The target is a YCII-related domain-containing protein from Mycobacteriaceae.

Target sequence: MSAAPASLFLFRLIPPRPDFAQTMTDVEQQAMAQHMTYWETLLAAGRVVVYGPVADPEGVWGLGVLRAGDRAEALAIADADPSVVAGINTYEVLEILNGATG

Starting minibinder sequence: SLREEAFLYYLFMNLGPYTGGMSPEEKEEFKDFLVERLAGEVEEIRRARERGEAPYEALARYLLRLFREDPEAFERKVEELAREFREELARR

All structures and binding effects described here are computed predictions, and none is an experimental measurement.

## Candidate 1: L2A and Y10F

With L2A and Y10F, both in the binder's first helix, predicted binding is essentially unchanged. One substitution shortens an aliphatic side chain, and the other removes a hydroxyl from an aromatic ring. Neither this candidate nor the starting design can be placed reliably on the target, so there are no contacts to compare. The starting design remains the reference, the best design so far.

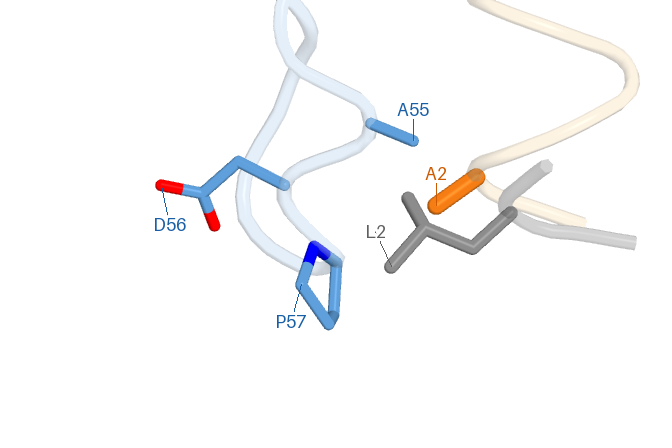
The L2A substitution, with the old side chain in gray, the new one in orange, and target Ala55, Asp56 and Pro57 in blue. These views use one predicted model apiece and draw its polar contacts as dashes; the discussion ignores those that don't recur across predictions.

## Candidate 2: E5I and M13S

Combining E5I and M13S in helix 1 improves predicted binding. The binder now adopts a well-defined position, with its Ile5 against target Gln22 and its Ser13 against target Met32 and Met36. Isoleucine may be easier to bury than a charged glutamate, and serine may leave more room for the two methionines, but their contributions cannot be separated. Both enter the reference.

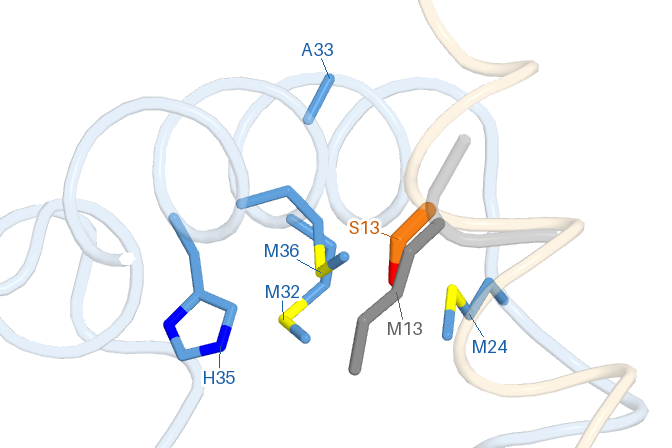
The M13S substitution, shown with target Met24, Met32, Ala33, His35 and Met36.

## Candidate 3: Y10V and R37K

The pair Y10V and R37K is predicted to stabilize the complex. Binder Tyr10 touches target Met36 and Pro53 and hydrogen-bonds to the backbone of target Tyr51. Val10 keeps only the Pro53 contact, but binder Ala6 now reaches that proline too, perhaps because helix 1 settles differently without the bulky ring. Position 37, in binder helix 2, has no lasting target contact as either arginine or lysine, though an indirect effect is possible. Both substitutions are carried forward.

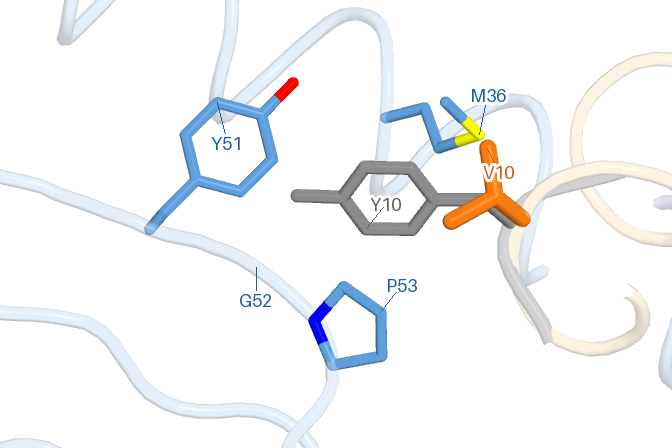
The Y10V substitution, shown with target Met36, Tyr51, Gly52 and Pro53.

## Candidate 4: Y9W and G16F

When Y9W and G16F are made in helix 1, predicted binding is reduced. Binder Tyr9 lies among target Ala21, Met32, Pro53 and Val60, and Trp9 extends this to target Leu13, Phe20, Met24, Trp61 and Gly62. Binder Phe16 spreads over target Asp26, Gln29, Gln30 and Ala33.

However, the binder's backbone loses its hydrogen bonds from Gly16 to target Gln30, from Phe12 to target Gln29 and from Gly21 to target Asp26. Binder Ala6 also leaves target Pro53. The added bulk seems to cost more in fit than it returns in contact, and neither substitution is kept.

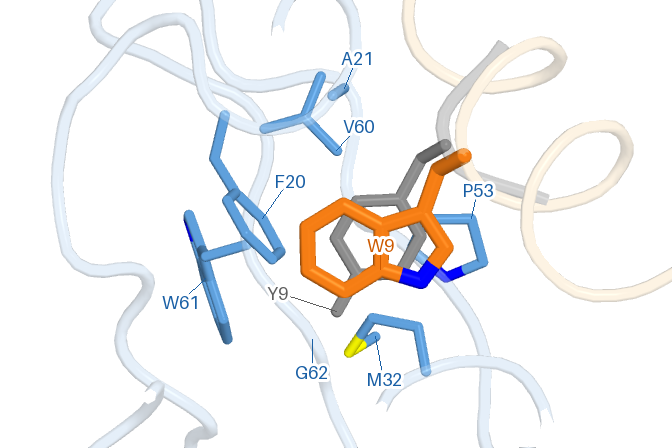
The Y9W substitution, shown with target Phe20, Ala21, Met32, Pro53, Val60, Trp61 and Gly62.

## Candidate 5: A6F

On its own, A6F greatly reduces predicted binding. In the reference, the methyl group of binder Ala6 nestles against target Pro53, Ala55 and Val60. With phenylalanine there, no dependable bound arrangement emerges. The patch is nonpolar, but it probably lies too close to helix 1 to admit a ring. Ala6 stays.

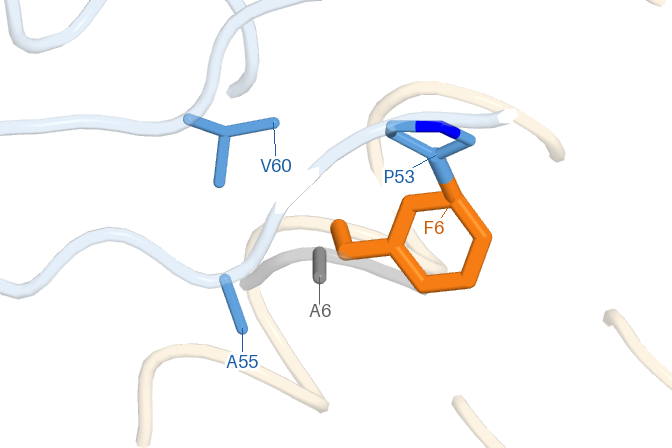
The A6F substitution, shown with target Pro53, Ala55 and Val60.

## Candidate 6: G16T

G16T is predicted to destabilize the complex severely. Binder Gly16 ends helix 1, where its backbone hydrogen-bonds to target Gln30, and the threonine variant has no clear placement on the target. Glycine can take backbone angles that are costly for other residues, especially branched ones such as threonine, and the turn out of this helix may need that freedom. The reference stands.

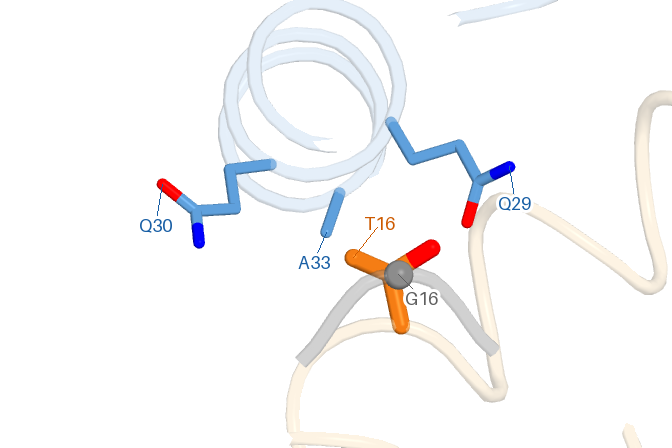
The G16T substitution, shown with target Gln29, Gln30 and Ala33.

## Candidate 7: E28N

With E28N in binder helix 2, predicted binding is improved. Neither Glu28 nor Asn28 makes persistent contact with the target, but the neighboring binder Lys27 now rests against target Gln29. Removing an adjacent negative charge may free the lysine to face the interface, although the contacts do not establish this. Asn28 joins the reference.

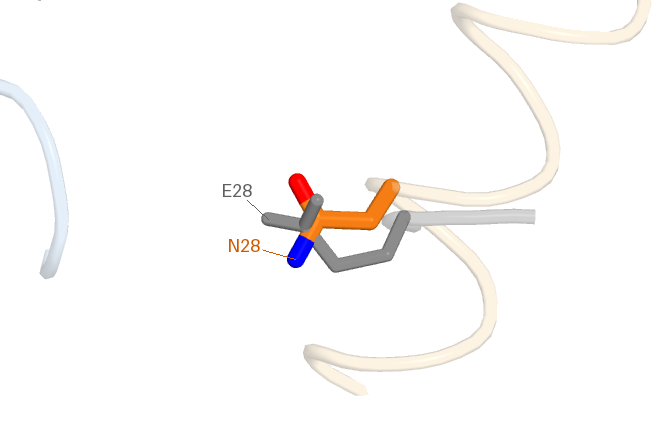
The E28N substitution, with no target residue near enough to be drawn.

## Candidate 8: G16S

The substitution G16S sharply reduces predicted binding. The reference has a backbone hydrogen bond between binder Gly16 and target Gln30, whereas this candidate cannot be positioned with any certainty. Size alone is an unlikely explanation, since the much larger Phe16 allows a defined, though less favorable, complex in candidate 4. A backbone preference for glycine fits these results better, and Gly16 is retained.

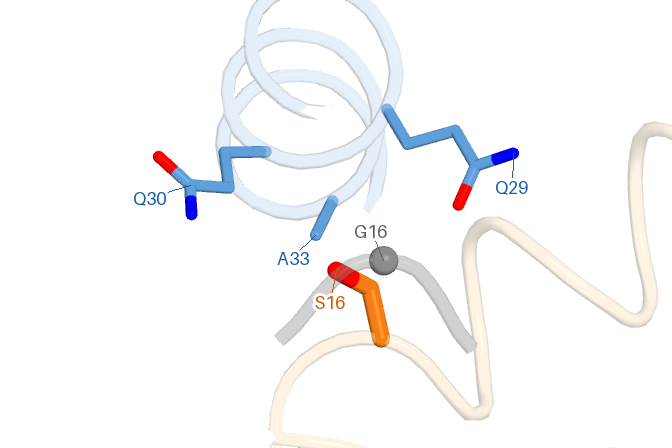
The G16S substitution, shown with target Gln29, Gln30 and Ala33.

## Candidate 9: F67P

Introducing F67P into binder helix 4 is predicted to destabilize the complex. Binder Phe67 leans on target Glu40, while Pro67 has no regular partner on the target. Proline also lacks the amide hydrogen used in helical hydrogen bonding, so the cost may reflect a distorted helix as well as the missing ring. The reference keeps Phe67.

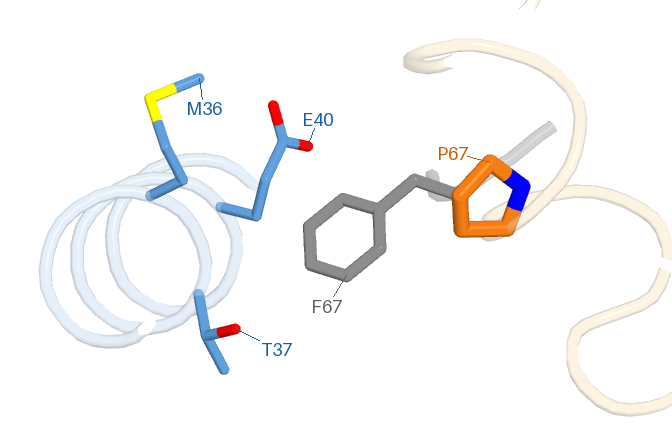
The F67P substitution, shown with target Met36, Thr37 and Glu40.

## Candidate 10: R68M

At the next position in helix 4, R68M reduces predicted binding by a large margin. Binder Arg68 lies along target Glu40 and forms a salt bridge with it. Met68 still touches the glutamate but cannot pair with its charge, and binder Asn14 also loses contact with target Met36. Because contact with Glu40 survives, the charge pairing is probably what matters most. Arg68 stays.

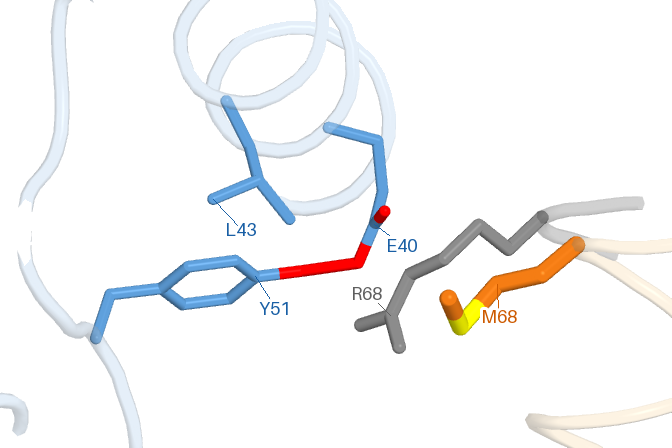
The R68M substitution, shown with target Glu40, Leu43 and Tyr51.

## Candidate 11: L2N

With L2N, near the start of helix 1, predicted binding is reduced. Binder Leu2 sits against target loop residues Ala55, Asp56 and Pro57. Asn2 touches target Ala55, Asp56 and Val60 and hydrogen-bonds to the backbone of Asp56 and Pro57. Meanwhile, binder Ala6 loses target Ala55, and binder Tyr9 loses target Pro53 and Trp61. The new hydrogen bonds may hold the helix in a position that worsens packing farther along. The substitution is dropped.

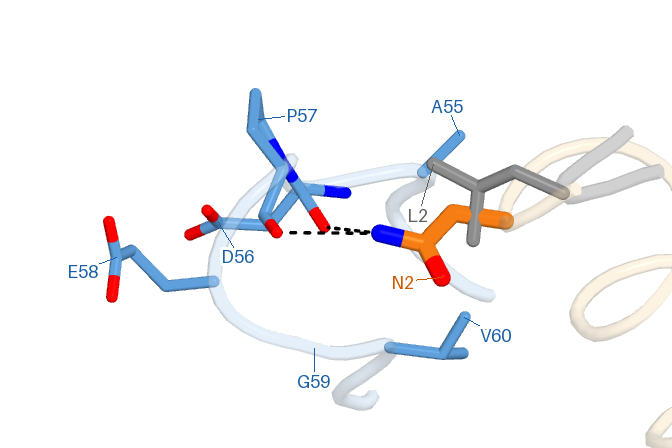
The L2N substitution, shown with target Ala55, Asp56, Pro57, Glu58, Gly59 and Val60.

## Candidate 12: L2E

At the same position, L2E improves predicted binding. Binder Glu2 meets target Ala55, Asp56 and Pro57, just as leucine does, while binder Ala6 loses target Val60 and binder Tyr9 loses target Trp61. These contacts do not explain the gain. Glutamate is generally favorable near a helix's amino terminus, where it complements the helix dipole, so the benefit may arise within the binder. Glu2 is carried forward.

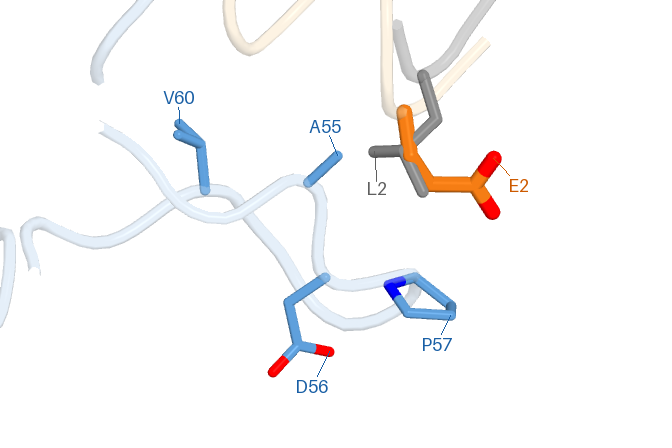
The L2E substitution, shown with target Ala55, Asp56, Pro57 and Val60.

## Candidate 13: P17F and L64M

Together, P17F and L64M are predicted to stabilize the complex. In the loop after helix 1, binder Pro17 touches target Ala33, and Phe17 reaches target Gln34 as well. In helix 4, binder Leu64 only grazes target Met36 and Glu40, whereas the longer, more flexible Met64 settles against both. Binder Asn14 loses its contact with target Met36. Fuller coverage of the target helix at either site could account for the gain, and both substitutions enter the reference.

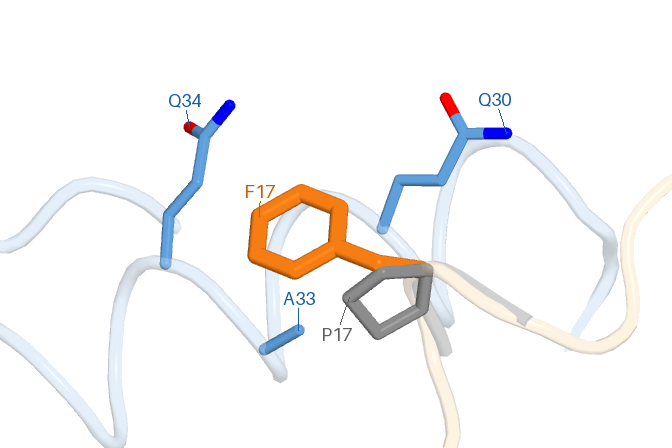
The P17F substitution, shown with target Gln30, Ala33 and Gln34.

## Candidate 14: K27I

K27I, in binder helix 2, greatly reduces predicted binding. Binder Lys27 forms a salt bridge with target Asp26 and a hydrogen bond with target Gln29. Isoleucine can supply neither, and the candidate has no convincing bound position. This suggests that the lysine helps anchor a polar part of the interface, and it remains in the reference.

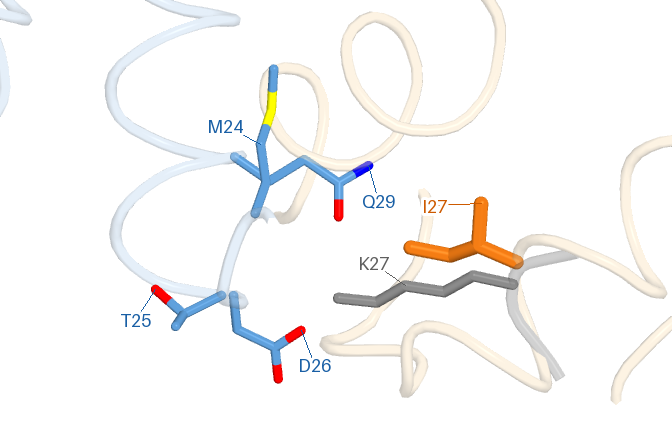
The K27I variant laid onto the reference's bound position, shown with target Met24, Thr25, Asp26 and Gln29.

## Candidate 15: K27R

With K27R, predicted binding is reduced, though less than with isoleucine. Binder Arg27 touches and hydrogen-bonds to target Gln29 and adds a hydrogen bond to the backbone of target Met24, but it lacks lysine's salt bridge with target Asp26. Positive charge alone appears insufficient, as the side chain's length and shape decide where that charge ends up. Lys27 is kept.

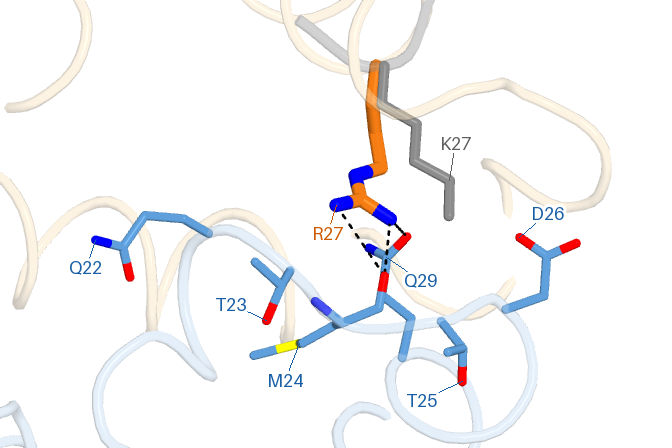
The K27R substitution, shown with target Gln22, Thr23, Met24, Thr25, Asp26 and Gln29.

## Candidate 16: A6R and R68M

The combination of A6R and R68M is predicted to destabilize the complex strongly. In the reference, binder Ala6 fits against target Pro53 and Ala55, and binder Arg68 pairs with target Glu40. The candidate has no reliable placement. R68M is already costly alone but still allows a defined complex, so a long, charged side chain at position 6 probably adds a problem of its own. Neither substitution is adopted.

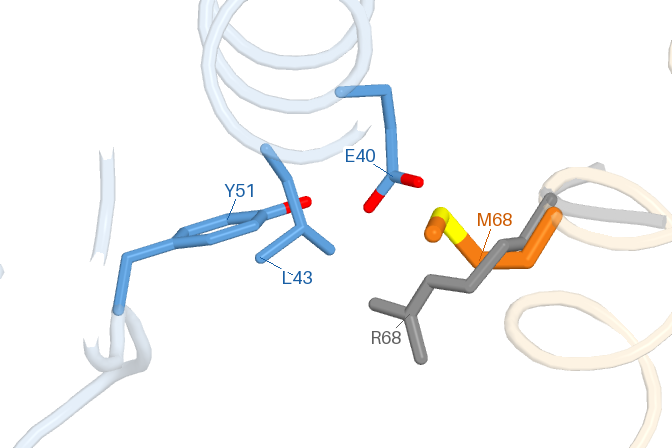
The R68M substitution, with the variant laid onto the reference's bound position beside target Glu40, Leu43 and Tyr51.

## Candidate 17: V10Y and G16N

Making V10Y and G16N greatly reduces predicted binding. In the reference, binder Val10 contacts target Pro53, and binder Gly16 just brushes target Gln29, Gln30 and Ala33. With both replaced, the binding arrangement becomes uncertain. Tyr10 is compatible with a defined complex in candidate 2, so suspicion falls mainly on the loss of glycine, although this pair cannot prove it. The reference stands.

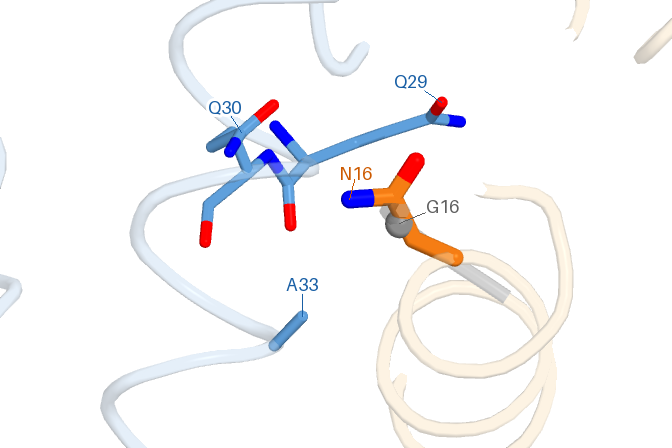
The G16N substitution, shown with target Gln29, Gln30 and Ala33.

## Candidate 18: A6I and G16H

With A6I and G16H, predicted binding is sharply reduced. The binder no longer finds a clear position on the target. Isoleucine may crowd target Pro53 and Ala55, where binder Ala6 fits, and histidine may restrict the backbone at the end of helix 1. Both positions are sensitive to single substitutions, so either could be responsible. Both changes are discarded.

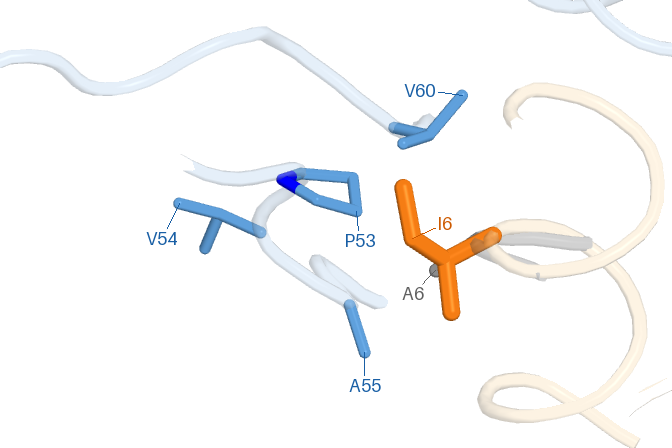
The A6I substitution, with the variant laid onto the reference's bound position beside target Pro53, Val54, Ala55 and Val60.

## Candidate 19: G16S and G21F

Pairing G16S with G21F is predicted to destabilize the complex severely. In the reference, binder Gly16 skims the target helix, and the backbone of binder Gly21, in the following loop, hydrogen-bonds to target Asp26. The candidate yields no trustworthy bound structure. G16S alone has the same effect in candidate 8, so little can be learned about Phe21 except that it offers no rescue. Both glycines stay.

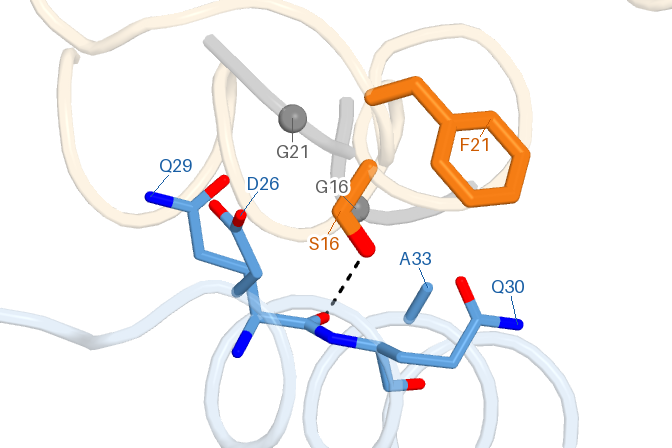
The G16S and G21F substitutions, shown with target Asp26, Gln29, Gln30 and Ala33.

## The final design

The best design overall is candidate 13, which carries L2E, E5I, Y10V, M13S, P17F, E28N, R37K and L64M. Its predicted binding is greatly improved over the start, and its interface is modelled with confidence.

Final sequence: SEREIAFLYVLFSNLGFYTGGMSPEEKNEFKDFLVEKLAGEVEEIRRARERGEAPYEALARYLMRLFREDPEAFERKVEELAREFREELARR

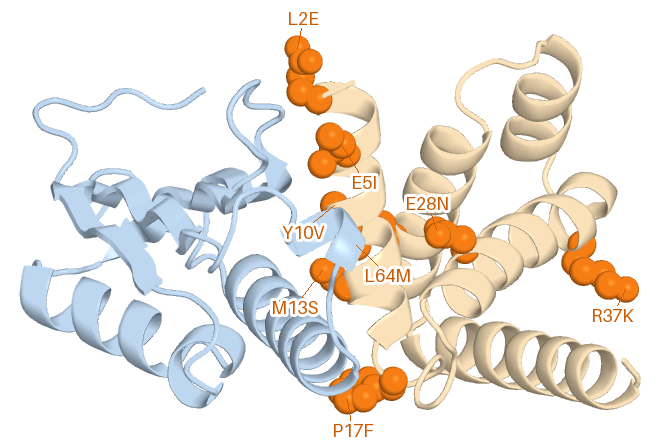
The whole final complex, with the target in pale blue, the binder in pale orange and the side chains that differ from the start as orange spheres.

## What this target wants from a binder

Against the target surface around Pro53, Ala55 and Val60, the predictions favor a closely fitting helix, with a small Ala6, an aromatic Tyr9 and a compact Val10 on the binder. Binder Glu2 is preferred to leucine or asparagine beside the target loop. Binder Ile5 meets target Gln22 and Val60, while the small binder Ser13 lies against target Met32 and Met36 and shares a backbone hydrogen bond with target Ala33. The preferences at binder positions 5, 9, 10 and 13 rest on paired substitutions and are less certain.

Along the target helix, the predictions favor positive partners for two acidic residues: binder Lys27 for target Asp26, and binder Arg68 for target Glu40. The binder's nonpolar Phe17, Met64 and Phe67 cover the stretch from target Ala33 to Glu40, though the first two are tested only together. Glycine is favored at binder position 16, possibly because it shapes a turn that lets binder Phe12 and Thr19 hydrogen-bond to target Gln29, and binder Gly21 to target Asp26.

In the binder, the predictions argue against bulk at position 6, any of the tested replacements for Gly16, proline at position 67, and substitutions that give up either salt bridge. They also discourage adding local contacts at the expense of the packing and backbone hydrogen bonds already in place.